Mutating a nanobody against an Actinomadura carbohydrate-binding protein

The target is a carbohydrate-binding protein from Actinomadura, possibly one domain of it: MAGASGSWLKFADAALGSSTGRVTARVAGTSATTIEVRLDRPDGPRAGTLTVPSTADDYTYKEITAPLTGARGDRDVYLVFKGETRLSTLSLTP

The starting binder is a 124-residue nanobody: DVQLVESGGGLVQPGGSLRLSCAYSGSSFRLYRVDWYRQAPGKERELVAGIYSRDPTYADSTNYADSVKGRFTISRDSAKNTVYLQMNSLKPEDTAVYYCNALLAGSLTARAYWGQGTQVTVSS

The site includes the target's Ser7–Phe11 and Arg86–Leu92 strands, its N-terminus, and the loop around Ala14. The nanobody's CDR3 loop runs along the Arg86–Leu92 strand, with its Leu108, Ala110 and Ala112 making backbone hydrogen bonds to target Leu92, Leu90 and Ser88. CDR1 and CDR2 meet the target around Trp8, Leu9 and Lys10. Numbering is sequential along each chain and follows no antibody scheme.

All structures and binding effects here are computed, and none were measured. Each mutant is compared with the parent sequence, meaning the best design up to that point.

Mutant 1. What does Leu108Phe do in CDR3? Result: predicted binding is weaker. The binder's leucine packs against target Ala14 and Leu92. Phenylalanine keeps these contacts and the backbone hydrogen bond, and also reaches Ala15. The contacts don't explain the decline, though a flat ring may fit here less comfortably than leucine.

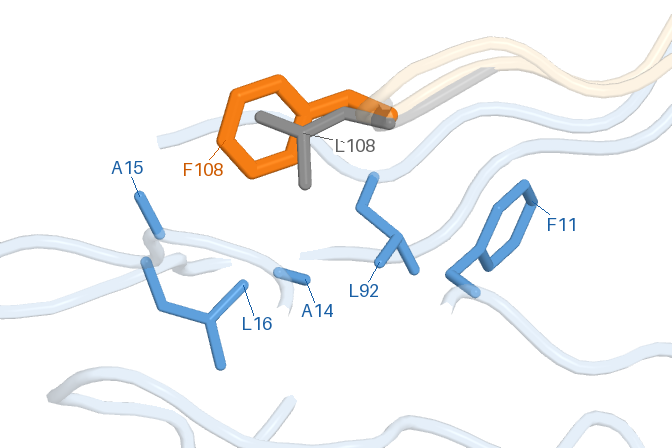
Leu108Phe beside target Ala14, Ala15 and Leu92, with the old side chain gray, the new one orange and target residues blue. Dashes in these pictures mark polar contacts in a single prediction; the text counts only contacts that most of the models share.

Mutant 2. How does Arg33Tyr in CDR1 fare? Result: predicted affinity increases. The arginine only grazes the target's Met1–Ala4 stretch, whereas tyrosine settles against Met1 and Ala2. An aromatic face probably suits these nonpolar residues better than a flexible, charged side chain does. This mutant becomes the parent sequence.

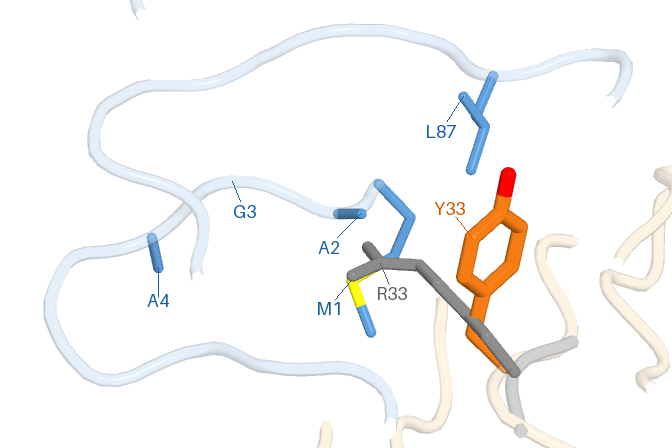
Arg33Tyr with target Met1, Ala2, Gly3, Ala4 and Leu87.

Mutant 3. What happens with Thr109Ile/Arg111Tyr, both in CDR3? Result: the mutant ranks far worse. Binder position 109 still rests on target Ser91 and position 111 on Thr89, while binder Arg54 adds contact with Ser7. Those contacts offer no clear explanation. Both target partners carry hydroxyl groups, so more hydrophobic neighbors may suit them poorly.

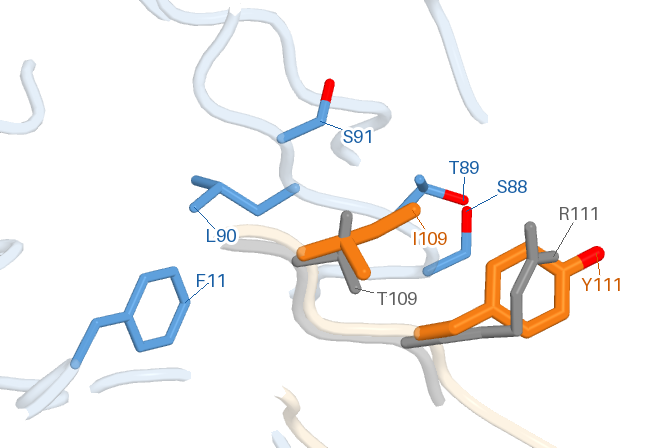
Thr109Ile/Arg111Tyr along target Ser88 to Ser91, with Phe11 also shown.

Mutant 4. What is the effect of Gly106Glu in CDR3? Result: predicted binding is about the same, and the parent sequence stays. Glycine brushes target Phe11, and glutamate finds no lasting partner. Nearby, binder Leu108 gains contact with Ala14, Thr109 trades packing on Ser91 for a hydrogen bond, and Leu103 loses Leu9. These shifts may roughly cancel.

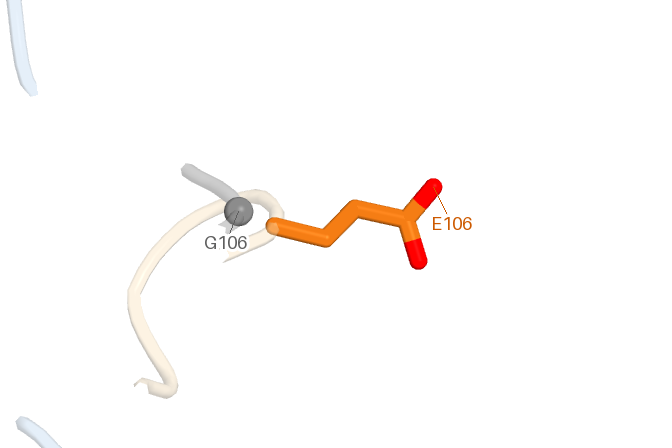
Gly106Glu, with no target residue near enough to be drawn.

Mutant 5. What about Asp55Val in CDR2? Result: predicted affinity decreases. The binder's aspartate forms a salt bridge with target Lys10, which valine cannot replace, and the new side chain only skims Trp8. Binder Arg54 also loses its packing on Trp8, although Ala110 gains Phe11. The missing charge pair is the likeliest cause.

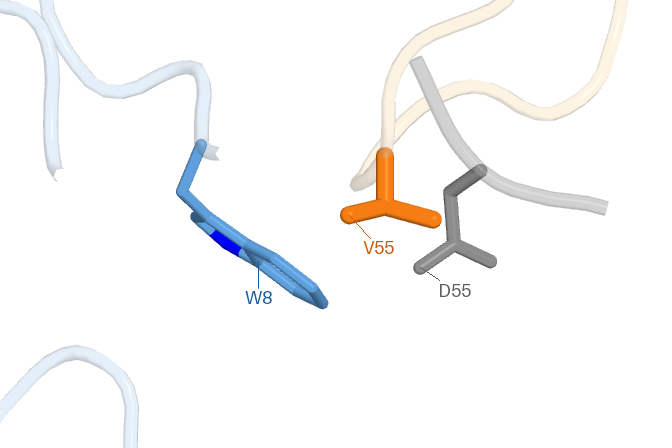
Asp55Val near target Trp8, with the old binder laid onto the new pose.

Mutant 6. How does Arg30Lys/Leu103Trp, spanning CDR1 and CDR3, compare? Result: it is a much poorer predicted binder. In the parent sequence, Arg30 hydrogen-bonds to the backbone of target Lys10, and Leu103 lies against Leu9 and Leu87. The mutant has no reliable docked arrangement, so its contacts cannot be read. Tryptophan may crowd the target's leucines, or the shorter lysine may miss the hydrogen bond.

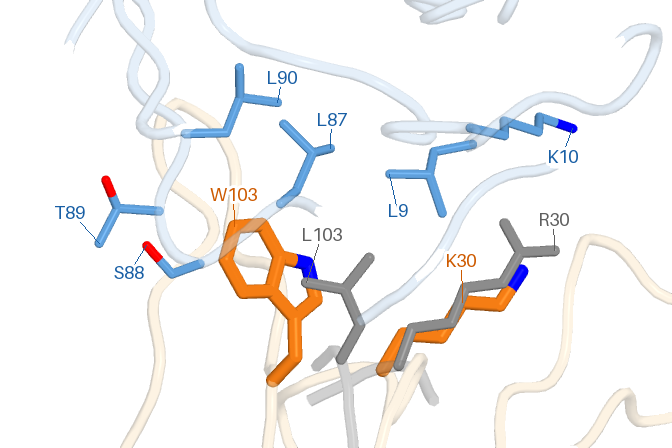
Arg30Lys/Leu103Trp with target Leu9, Lys10 and Leu87 to Leu90.

Mutant 7. What comes of Asp35Tyr/Tyr58Glu, in CDR1 and CDR2? Result: predicted binding is far weaker. The binder's Asp35 sits against target Met1, and its Tyr58 against Trp8. The mutant cannot be placed on the target with confidence. Adding bulk at the target's N-terminus and swapping a ring for a charge beside Trp8 could each be responsible.

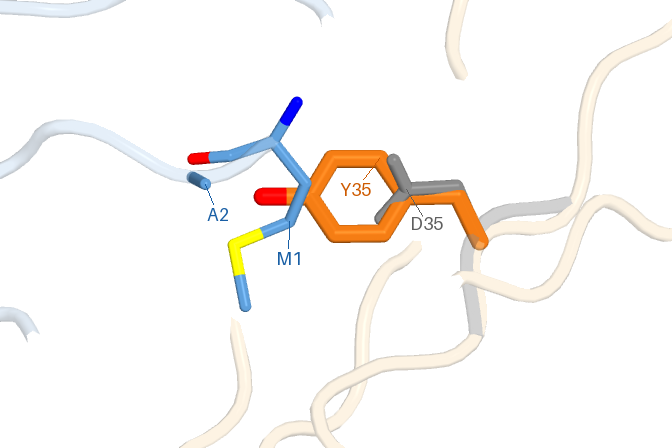
Asp35Tyr beside target Met1 and Ala2, with the mutant laid onto the earlier design's pose.

Mutant 8. Where does Tyr33Ile/Arg111Lys, in CDR1 and CDR3, land? Result: it ranks worse. Isoleucine keeps tyrosine's contact with target Met1 but not with Ala2, and lysine lies on Thr89 as arginine did. Binder Asn101 gains packing and a hydrogen bond at Met1. However, the binder's Tyr37 loses its hydrogen bond to Arg86, and its Asp55 loses the salt bridge to Lys10. Even chemically similar replacements seem able to disturb polar contacts elsewhere.

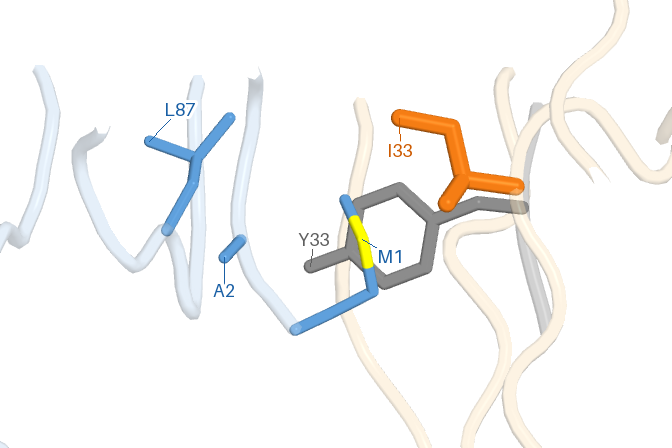
Tyr33Ile with target Met1, Ala2 and Leu87.

Mutant 9. What does Leu103Ile/Arg111Glu do to CDR3? Result: predicted affinity decreases sharply. The original leucine meets target Leu9 and Leu87, and the arginine meets Thr89, but no dependable pose emerges for the mutant. Isoleucine branches closer to the backbone and glutamate reverses the charge. Either could unsettle this loop.

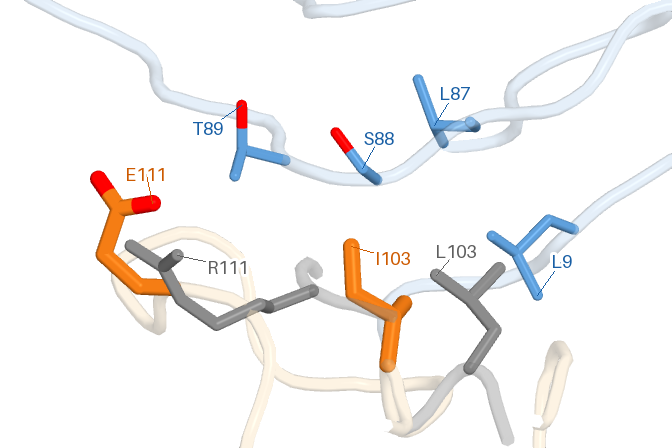
Leu103Ile/Arg111Glu with target Leu9, Leu87, Ser88 and Thr89.

Mutant 10. How does Tyr58Leu/Leu108Phe, in CDR2 and CDR3, perform? Result: this pair ranks far worse. Leucine at 58 still touches target Trp8. Phenylalanine at 108 keeps the backbone bond to Leu92, but its packing moves from Leu92 to Ala15. Binder Tyr33 loses Met1, while Leu47 gains it and Ala110 gains Phe11. Leu108Phe alone was already unfavorable, and losing the ring beside Trp8 may add to the cost.

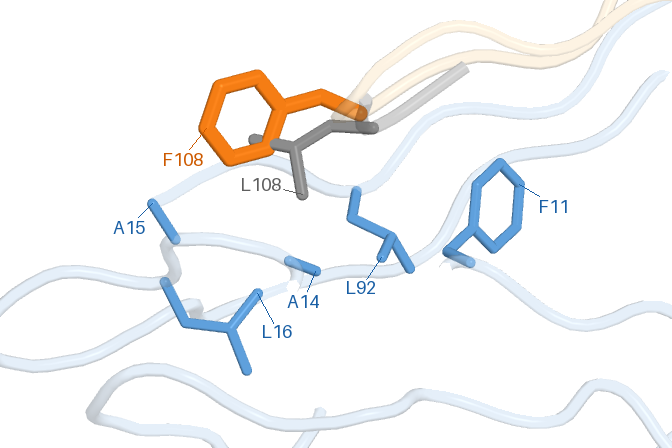
Leu108Phe with target Phe11, Ala14, Ala15, Leu16 and Leu92.

Mutant 11. What follows from Tyr32Lys/Ala105Leu, in CDR1 and CDR3? Result: predicted binding is weaker. The binder's tyrosine packs on target Leu9 and Lys10 and hydrogen-bonds to the Lys10 backbone. Lysine keeps Leu9 and bonds to the Trp8 backbone instead. At 105, leucine covers Leu9 and Phe11, where alanine hardly reached Phe11. Binder Tyr37 gains target Tyr59, but Arg54 loses Trp8 and Asp55 loses its salt bridge. A new positive charge near target Lys10 may be to blame.

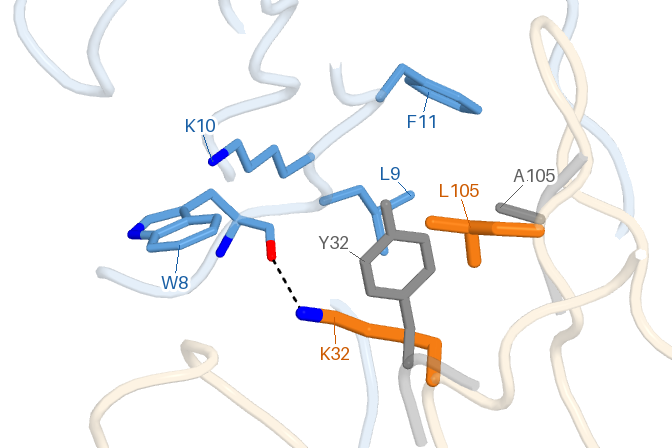
Tyr32Lys/Ala105Leu along target Trp8, Leu9, Lys10 and Phe11.

Mutant 12. What about Tyr32Asn/Ala105Val at the same positions? Result: it is a better predicted binder and becomes the parent sequence. Asparagine gives up tyrosine's hold on the target, but neighboring binder Tyr33 takes over the Leu9 packing and the bond to the Lys10 backbone. Valine reaches target Leu9 and Phe11. Binder Asp35 gains a hydrogen bond to the Ala2 backbone, while Tyr37 loses its bond to Arg86. Leucine at 105 reached the same patch in mutant 11, so the benefit may depend on valine's compactness, a small neutral residue at 32, or both.

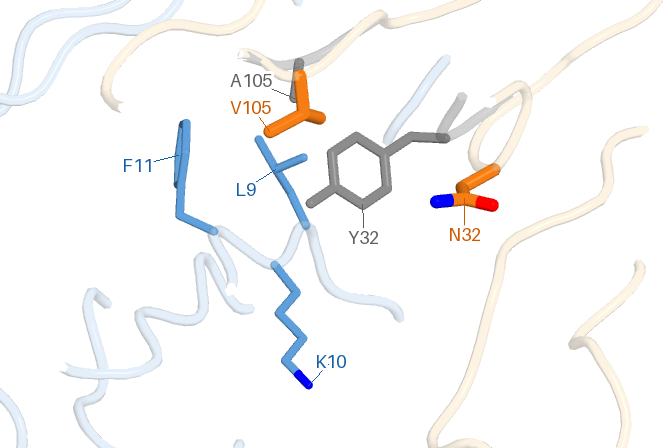
Tyr32Asn/Ala105Val with target Leu9, Lys10 and Phe11.

Mutant 13. What is the effect of Asp35Ser/Leu108Tyr, in CDR1 and CDR3? Result: predicted affinity decreases. Serine loses aspartate's packing on target Met1 and its hydrogen bonds to the Met1 and Ala2 backbone. Tyrosine at 108 keeps the backbone pairing with Leu92, but packs on Ala14 and Ala15 instead and hydrogen-bonds to the Ala15 backbone. Among other shifts, binder Tyr33 trades its bond to Lys10 for one to Ser7. The new contacts apparently do not repay the lost ones.

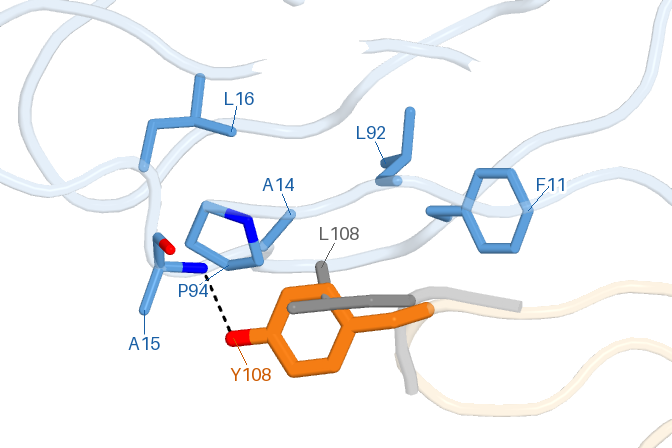
Leu108Tyr with target Phe11, Ala14 to Leu16, Leu92 and Pro94.

Mutant 14. How does Leu108Trp/Arg111Thr in CDR3 turn out? Result: the mutant ranks worse. Tryptophan retains leucine's contacts with target Leu92 and adds Ala15. Threonine only grazes Ser88 and Thr89, where arginine lay against Thr89, and binder Tyr52 loses Ala2. The cost could come from the bulky ring, the shortened side chain at 111, or both.

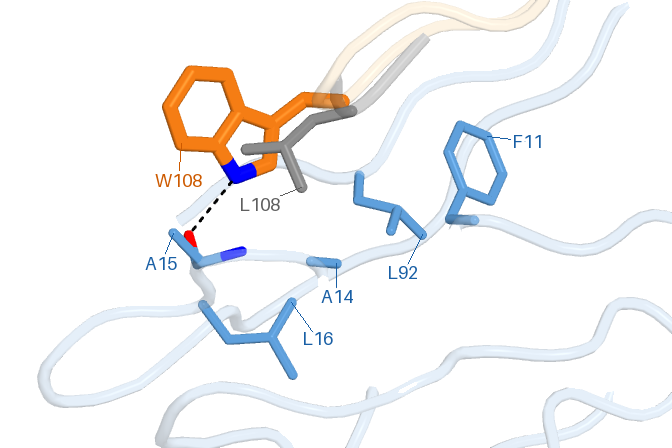
Leu108Trp with target Phe11, Ala14, Ala15, Leu16 and Leu92.

Mutant 15. What happens with Ser53Arg/Arg111Leu, in CDR2 and CDR3? Result: predicted binding is much weaker. Binder position 53 remains on the fringe of target Trp8, and leucine at 111 still meets Thr89. The visible losses are in CDR1, where Tyr33 lets go of Leu9 and the Lys10 backbone, and Asp35 of the Ala2 backbone. The contacts at the mutated positions do not account for so large a drop.

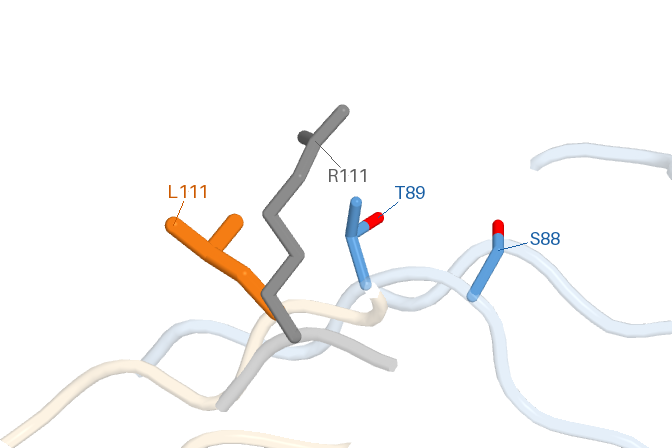
Arg111Leu with target Ser88 and Thr89.

Mutant 16. How does Tyr52Ile/Leu108Ile, in CDR2 and CDR3, compare? Result: it is a far poorer predicted binder. Isoleucine at 52 loses tyrosine's contact with target Ala2 and finds no substitute. At 108, the backbone bond survives, but packing shifts from Leu92 to Ala14. CDR1 also rearranges, with Tyr33 leaving Leu9 and Lys10 for Ala2, and binder Tyr37 regains its bond to Arg86. Shape may matter as much as hydrophobicity at the mutated positions.

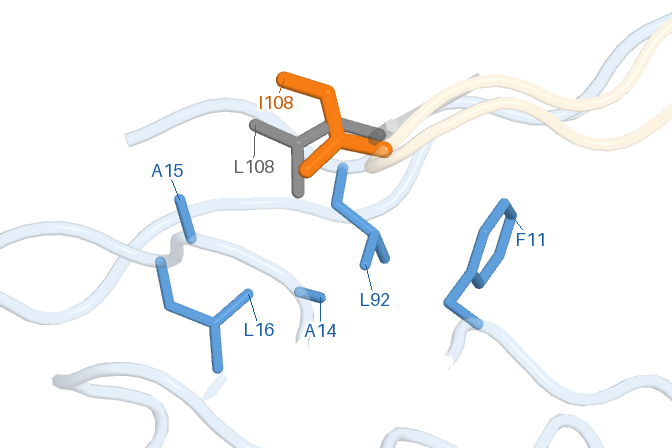
Leu108Ile with target Phe11, Ala14, Ala15, Leu16 and Leu92.

Mutant 17. What does Arg54Pro/Thr57Asn do in CDR2? Result: predicted binding is stronger, and both mutations are kept. Proline gives up arginine's hydrogen bond to the backbone of target Gly6 but still packs on Trp8. Neither residue at 57 has a steady target partner. Binder Asn32 now bonds to the Trp8 backbone and touches Leu9, Tyr33 moves from Leu9 and Lys10 to Ala2, and Asp35 loses its bond to Ala2. Proline may stiffen the loop against Trp8, though its effect cannot be separated from that of Asn57.

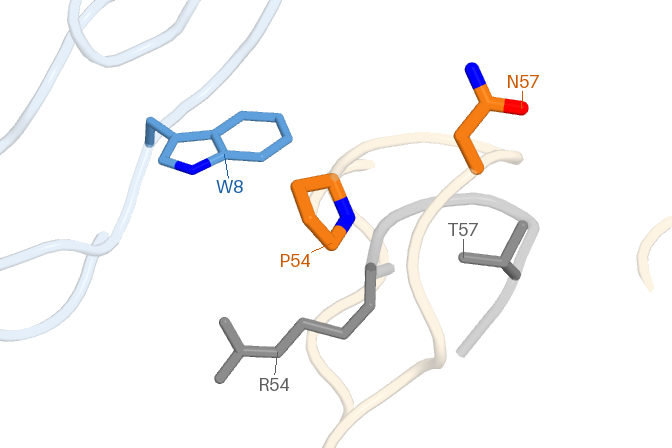
Arg54Pro/Thr57Asn near target Trp8, with the old binder laid onto the new pose.

The best design overall is mutant 17, which carries Tyr32Asn/Arg33Tyr/Arg54Pro/Thr57Asn/Ala105Val. It ranks far better than the starting nanobody, and its interface is predicted with confidence.

Final sequence: DVQLVESGGGLVQPGGSLRLSCAYSGSSFRLNYVDWYRQAPGKERELVAGIYSPDPNYADSTNYADSVKGRFTISRDSAKNTVYLQMNSLKPEDTAVYYCNALLVGSLTARAYWGQGTQVTVSS

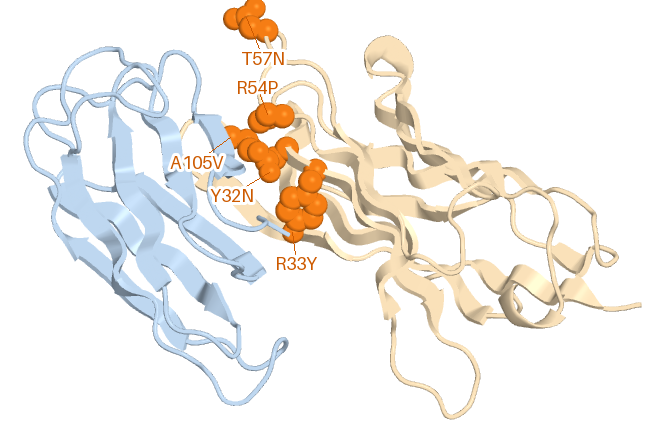
The whole final complex, with the target pale blue, the binder pale orange and side chains that differ from the start as orange spheres.

So what does this target want? The predictions favor a CDR3 that pairs with the target's Ser88–Leu92 strand through the backbone of binder residues 108, 110 and 112. Along that loop they favor leucine at 108 against Ala14 and Leu92, threonine at 109 bonding to Ser91, and arginine at 111 over Thr89. Compact nonpolar side chains cover the hydrophobic patch, with binder Leu103 on Leu87, Val105 on Phe11, and Ala110 on Leu9 and Phe11.

Elsewhere, the predictions favor tyrosine at binder position 33 against target Met1 and Ala2, and the rings of binder Pro54 and Tyr58 against Trp8, with Tyr52 beside Ser7. Target Lys10 is best met by an acidic side chain, here Asp55. The binder's Arg30 and Asn32 supply hydrogen bonds to the target backbone, and framework Tyr37 bonds to Arg86.

The clearest changes to avoid, each tested alone, are phenylalanine at 108 and valine in place of the acid at 55. Every other replacement of binder Leu108, and every replacement of Asp35, Tyr58, Leu103 or Arg111, also ranks worse, but these come paired with other mutations, so the blame is less certain.